An arginine projected from a helix at one side of the binding site, offering both a positive charge and a long side chain to pack against. It belonged to the target, an intracellular sulfur oxidation protein of the DsrE/DsrF family from Pseudomonadota.

Target sequence: MTQDTQRPTLKVILHAPTAEAFERARSNATNLKRAAPDADVRIVANAQAVAAALDTAPSDLDALTWVCPNTLSRIGRDNREPLEVLDGPAVIEMARMQQAGWIYIRA

Starting minibinder, 72 residues: SPFDLADEMMEMTPEEQVKNIEENPEEWKAVGQKLMKELSESGKISIEELGALFQRQMGSEEAAEAFLKVLS

Predicted structure:
Amino acid sequence: MTQDTQRPTLKVILHAPTAEAFERARSNATNLKRAAPDADVRIVANAQAVAAALDTAPSDLDALTWVCPNTLSRIGRDNREPLEVLDGPAVIEMARMQQAGWIYIRA
Amino acid sequence: SPFDLADEMMEMTPEEQVKNIEENPEEWKAVGQKLMKELSESGKISIEELGALFQRQMGSEEAAEAFLKVLS
Repeated sequence: MTQDTQRPTLKVILHAPTAEAFERARSNATNLKRAAPDADVRIVANAQAVAAALDTAPSDLDALTWVCPNTLSRIGRDNREPLEVLDGPAVIEMARMQQAGWIYIRA
Repeated sequence: SPFDLADEMMEMTPEEQVKNIEENPEEWKAVGQKLMKELSESGKISIEELGALFQRQMGSEEAAEAFLKVLS
């Protein structure tokens, strides 16, 4: 009898600071979740990617997309549900996630 | 906010990033001090660890070196 293989749960930040990076992050999230269905994946958008996230048509990826509140304030826009809003500036929050064991990937 | 500067940096090329840091040393020192303060509240962080985090998020070893030089 072959023993089951246990794998640690991946926790992945897909960071998008530009509109082009945001589109890549969405493709990457889809591919990553297909390859590792139990992975915890978050798209983190700051800078120009926040407007891209707000302007993109609603998607089932929205619930795992976090936008930077500092950027929202700077561009004068409100969040749209179900995009999530980070607790603070993306630079700090991504650093804290990495301290907590999240893998950082720049999309 | 000092994090507005960090956000703008992420839209620059590595060469532009280095130039921005070298031309604005007091602003980047303030960014580094605030990052140290905020991250120390959530856990221990060294200057070396701050540099590594900066390098990952900015995507440039050269920019991270310029940043650490400003903090020294």

Every structure and binding outcome here came from prediction rather than measurement.

The binder's first helix lay against that arginine, R74, and reached target H15 and P17. Its third and fourth helices met the target helix bearing V91 through Q99, and the fourth also touched target Y104 and R106. Each design was made from the parent sequence, meaning the best so far, and its mutations were carried forward only where stated.

## Design 1: D7->Y and M10->Y

Binder D7 hydrogen-bonded to target N46 and T71 and formed a salt bridge with R74, while binder M10 rested on target H15 and P17. Carrying tyrosine at both positions, the binder was predicted to bind far more strongly than the starting sequence.

Y7 lay against target A47, Q48, T71, R74 and I75. Y10 kept methionine's partners and added target A47 and R106. The rings probably covered more surface, although this design could not separate their contributions. It became the parent sequence.

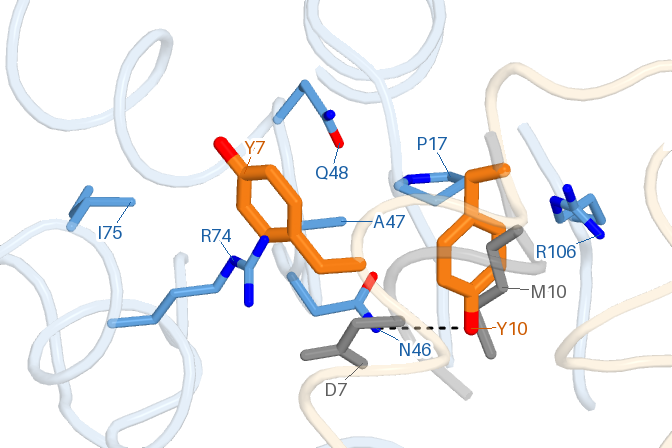
D7->Y and M10->Y, with old side chains gray, new ones orange, and target residues including P17, A47, R74 and R106 blue. These views use one predicted model apiece and draw its polar contacts as dashes; the text counts only contacts that most of the models share.

## Design 2: Y7->D

This mutation restored aspartate where the ring had lain across target A47, Q48, T71, R74 and I75. The model indicated improved binding over the parent sequence.

D7 regained its hydrogen bond to target T71 and its salt bridge with R74, suggesting that a compact acid suited this polar spot better than a ring. The design became the parent sequence. It differed from the start only by M10->Y, which therefore accounted for the gain so far.

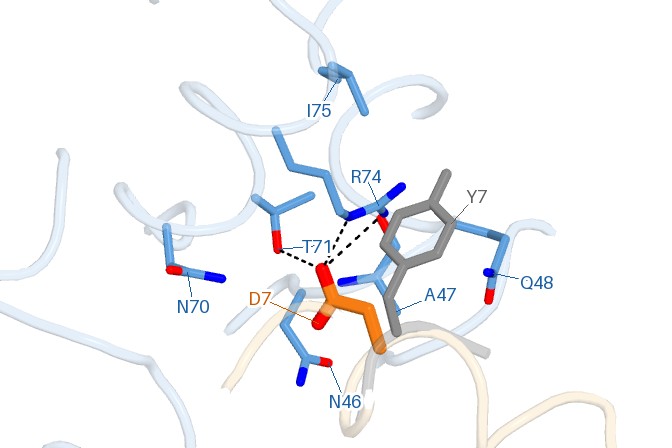
Y7->D beside target A47, Q48, T71 and R74.

## Design 3: D7->E and Q57->I

Binder D7 touched target A47, Q48, T71 and R74. Binder Q57, in helix 4, hydrogen-bonded to target Q98 and the V91 backbone while resting on M94 and Y104. With both mutations in place, predicted binding was far weaker than for the parent sequence.

E7 held target T71 and R74 but lost A47 and Q48, and I57 lay against target M94 and A95. Isoleucine's inability to make side-chain hydrogen bonds was a plausible cause, though the longer acid may have contributed.

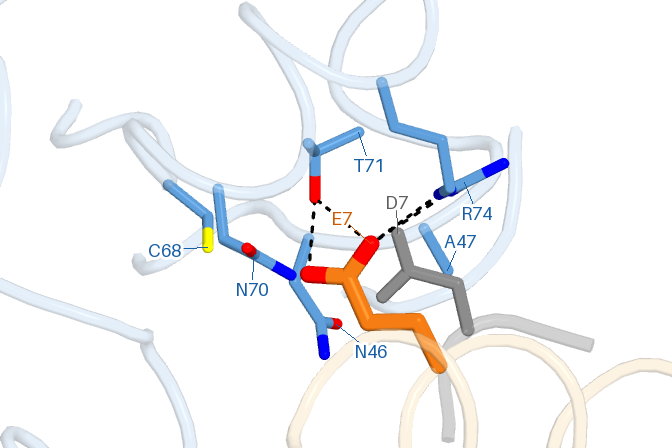
D7->E beside target A47, T71 and R74.

## Design 4: R56->A and M58->Q

In helix 4, binder R56 hydrogen-bonded to target Q98 and leaned on Y104, while binder M58 touched target V91. Against the parent sequence, this pair was computed to be far worse.

The model found no reliable placement for the binder, leaving no contacts to interpret. Shortening one side chain and making the other polar may both have weakened packing.

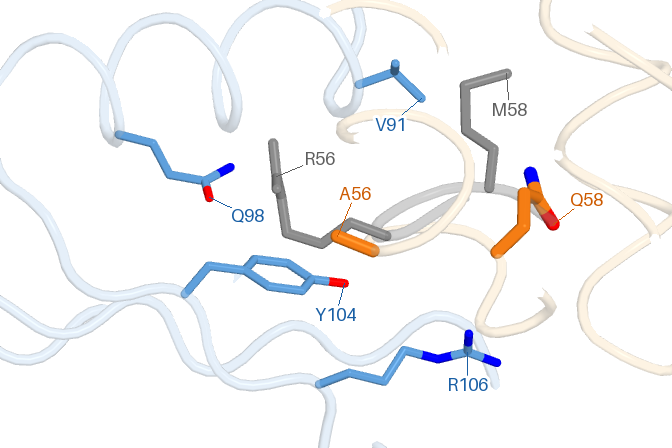
R56->A and M58->Q with target V91, Q98, Y104 and R106.

## Design 5: F3->A and Y10->D

Both mutations removed rings from helix 1, where F3 covered target P89, V91 and I92, and Y10 covered target H15, P17, A47 and R106. Carrying them, the binder was expected to be much weaker than the parent sequence.

No dependable bound structure emerged. The small replacements probably left nonpolar surface uncovered, but neither could be blamed alone.

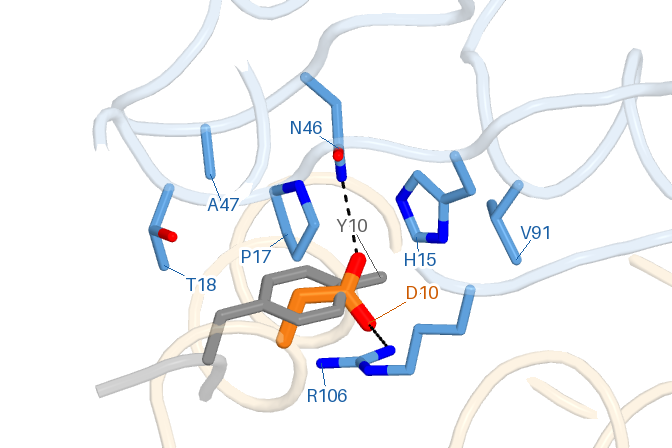
Y10->D with target H15, P17, A47 and R106.

## Design 6: M58->Q

Only the binder methionine resting on target V91 changed here. The model reported severely impaired binding relative to the parent sequence.

Q58 merely grazed target V91 and R106, and binder Y10 lost target A47. Since glutamine is close to methionine in size, the likely problem was polarity: an amide makes a poor partner for valine's methyl groups.

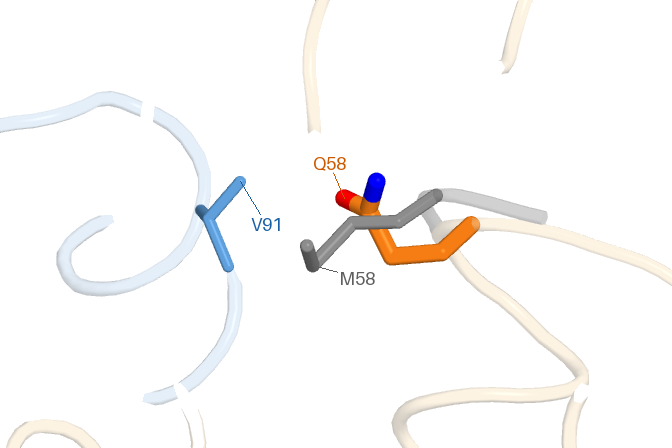
M58->Q next to target V91.

## Design 7: F3->S

Binder F3 sat on the nonpolar patch of target P89, V91 and I92. With serine in its place, computed binding was far weaker than for the parent sequence.

S3 only brushed target N70 and P89, and binder S1 and D4 lost their hydrogen bonds to target N70. The ring apparently both covered the patch and steadied the start of helix 1. New polar contacts elsewhere did not compensate.

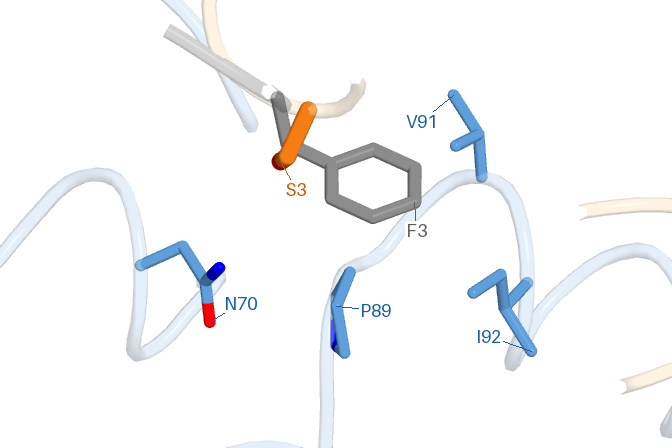
F3->S beside target N70, P89, V91 and I92.

## Design 8: Y10->N and K34->I

Binder Y10 spanned target H15, P17, A47 and R106, and binder K34, in helix 3, touched target I92. The predicted comparison with the parent sequence came out far worse.

N10 kept target P17 and hydrogen-bonded to N46, while I34 scarcely reached target I92. The new bond probably could not replace the ring's broad contact, although either mutation could have hurt.

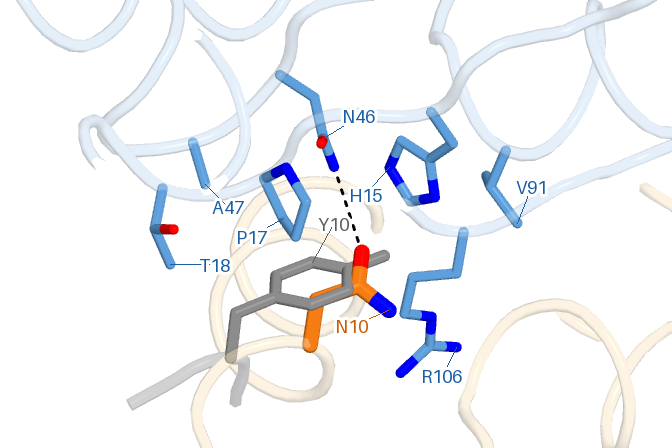
Y10->N among target H15, P17, N46 and R106.

## Design 9: Y10->I and R56->Y

These mutations replaced the binder ring on target H15, P17, A47 and R106 and the binder arginine on target Q98 and Y104. Carrying both, the binder was predicted to be far weaker than the parent sequence.

Its position on the target was uncertain, so contacts could not explain the result. Branched isoleucine may have been a poor substitute for a flat ring.

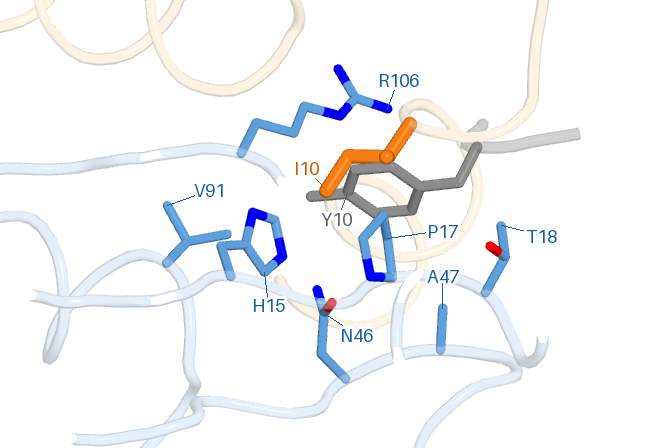
Y10->I with target H15, P17, A47 and R106.

## Design 10: F3->D and Q57->L

Binder F3 covered target P89, V91 and I92, while binder Q57 engaged target V91, M94, Q98 and Y104. The model's verdict was greatly impaired binding compared with the parent sequence.

D3 touched target N70 and P89 but abandoned V91 and I92. L57 still lay against target M94 and Y104, without glutamine's hydrogen bonds. Both looked mismatched, one bringing charge to an oily patch and the other bringing hydrocarbon to polar partners.

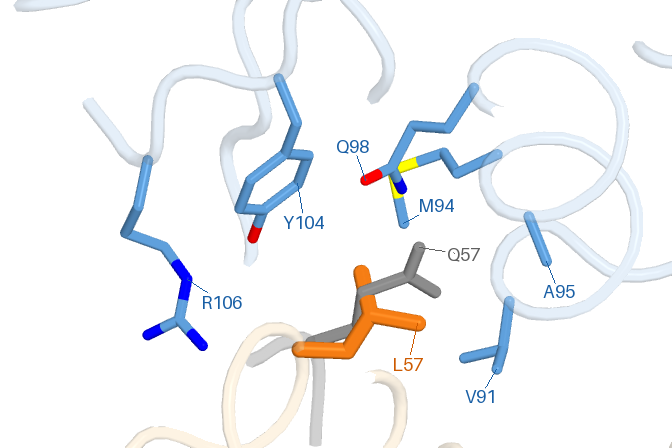
Q57->L among target V91, M94, Q98 and Y104.

## Design 11: S42->N and Q57->S

Binder S42, in a loop, hydrogen-bonded to target Q99, as binder Q57 did to target Q98 and the V91 backbone. With these mutations in place, modelled binding fell far below that of the parent sequence.

N42 hardly met target Q99, and S57 bonded only through its own backbone to target R106. Serine, though polar, was probably too short to reach glutamine's partners. The loop mutation may have added to the loss.

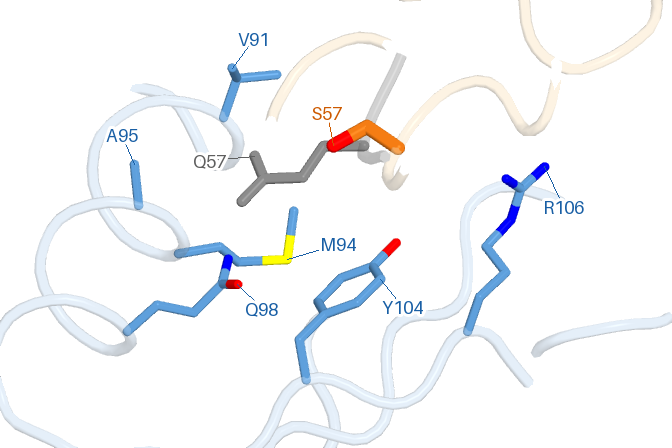
Q57->S with target V91, Q98, Y104 and R106.

## Design 12: D7->E and Y10->M

In helix 1, binder D7 met target A47, Q48, T71 and R74, and binder Y10 met target H15, P17, A47 and R106. Set against the parent sequence, the pair was predicted to be far worse.

E7 retained only target T71 and R74, and M10 only target H15 and P17. Undoing the earlier tyrosine gain likely explained at least part of the decline.

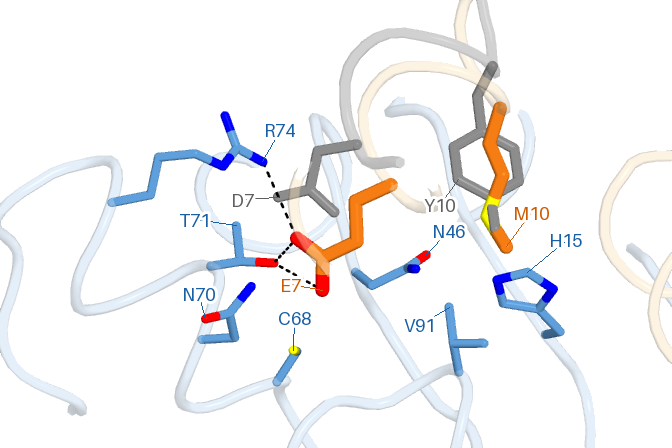
D7->E and Y10->M with target H15, N46, T71 and R74.

## Design 13: E38->I and R56->E

Binder E38, in helix 3, touched target I92 and formed a salt bridge with R96. Binder R56 contacted target Q98 and Y104. Carrying these mutations, the binder was expected to bind much more weakly than the parent sequence.

I38 kept only target I92, whereas E56 kept arginine's partners despite its opposite charge. The lost salt bridge was a plausible cause, but the charge reversal could not be excluded.

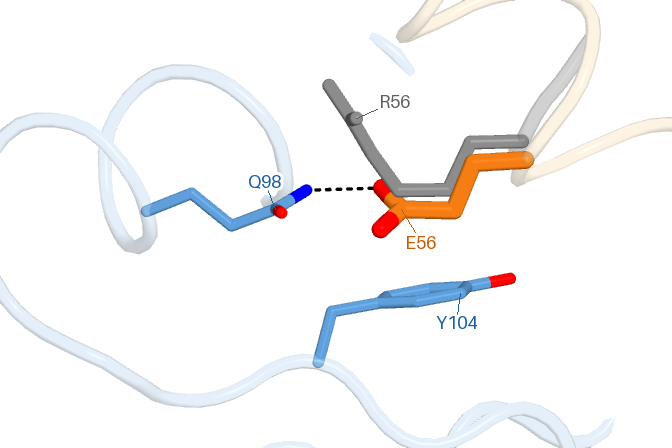
R56->E beside target Q98 and Y104.

## Design 14: Y10->M and K34->E

Binder Y10 lay over target H15, P17, A47 and R106, and binder K34 against target I92. The model pointed to sharply impaired binding relative to the parent sequence.

M10 again missed target A47 and R106, and E34 made no lasting contact with the target. This fitted a preference for tyrosine at position 10, leaving the cost of E34 unresolved.

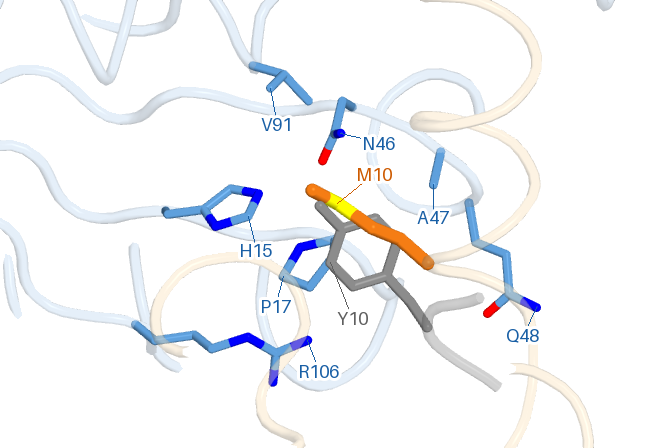
Y10->M among target H15, P17, A47 and R106.

## Design 15: L39->Q and R56->M

Binder L39, in helix 3, nestled against target A95 and R96, while binder R56 met target Q98 and Y104. With both replaced, predicted binding was far weaker than for the parent sequence.

The model could not settle on a bound arrangement. Losing leucine's nonpolar packing, arginine's hydrogen bonding, or both may have been responsible.

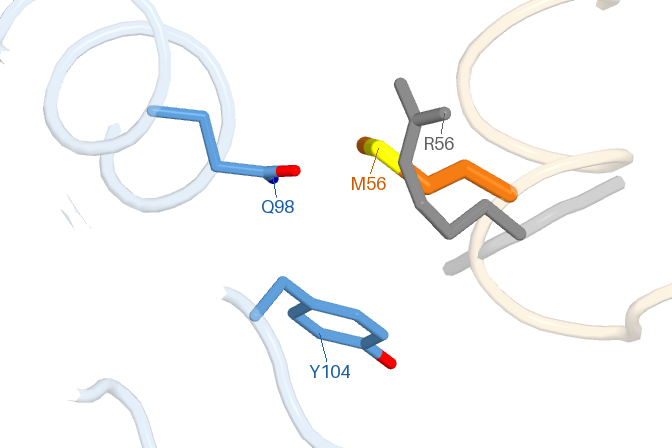
R56->M with target Q98 and Y104.

## Design 16: L35->F and E38->D

In helix 3, binder L35 and E38 both touched target I92, and E38 also paired with target R96. Compared with the parent sequence, this combination was computed to be better.

F35 reached target V91 as well as I92, while D38 preserved the I92 contact and the salt bridge. The larger ring plausibly covered more of the nonpolar patch, though neither mutation was tested alone. Both were carried into the new parent sequence.

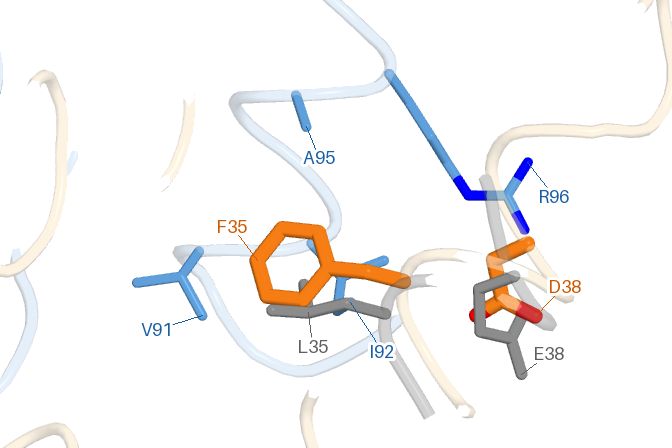
L35->F and E38->D beside target V91, I92, A95 and R96.

## Design 17: R56->Y and Q57->Y

Binder R56 and Q57 now both contacted target Q98, Y104 and R106. Q57 also touched target M94 and hydrogen-bonded to the backbone of V91 and A95. Carrying the two tyrosines, the binder was predicted to be far weaker than the parent sequence.

No trustworthy complex was obtained. Adjacent bulky rings may have been unable to fit where flexible polar side chains had bonded.

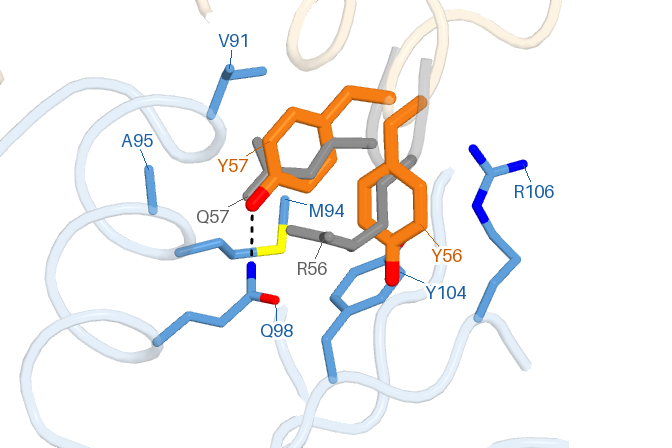
R56->Y and Q57->Y with target V91, M94, Q98, Y104 and R106.

## What the predictions favored

Design 16 was the best overall. With M10->Y, L35->F and E38->D, it was predicted to bind far better than the start, through a confidently modelled interface.

Final sequence: SPFDLADEMYEMTPEEQVKNIEENPEEWKAVGQKFMKDLSESGKISIEELGALFQRQMGSEEAAEAFLKVLS

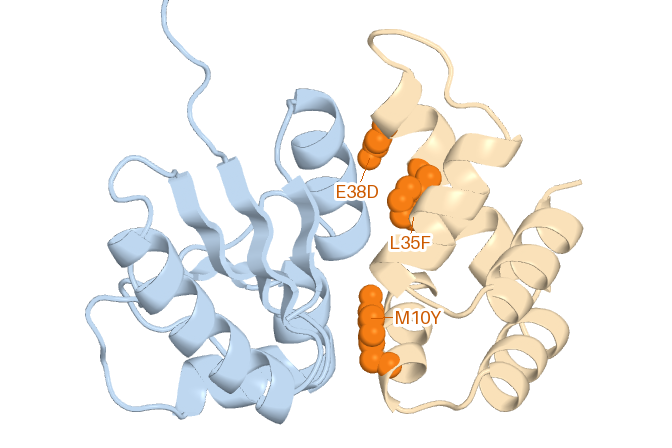
The final complex, with the target pale blue, the binder pale orange, and side chains that differ from the start as orange spheres.

The predictions favored large nonpolar side chains around target P89, V91 and I92. Binder F3 and M58 had the clearest support, since a lone polar replacement of either was very costly, and F35 joined them as part of a beneficial pair. At binder position 10, tyrosine outdid methionine, spanning target H15, P17, A47 and R106. At position 7, aspartate outdid tyrosine beside target T71 and R74.

Paired mutations gave less certain support for an acid at binder position 38 facing target R96, leucine at 39 against target A95, arginine at 56 beside target Q98 and Y104, and glutamine at 57 to hydrogen-bond with the target helix's backbone. The predictions argued against giving up the rings at binder positions 3 and 10, making position 58 polar, or exchanging Q57 for a short, purely nonpolar or bulky aromatic side chain.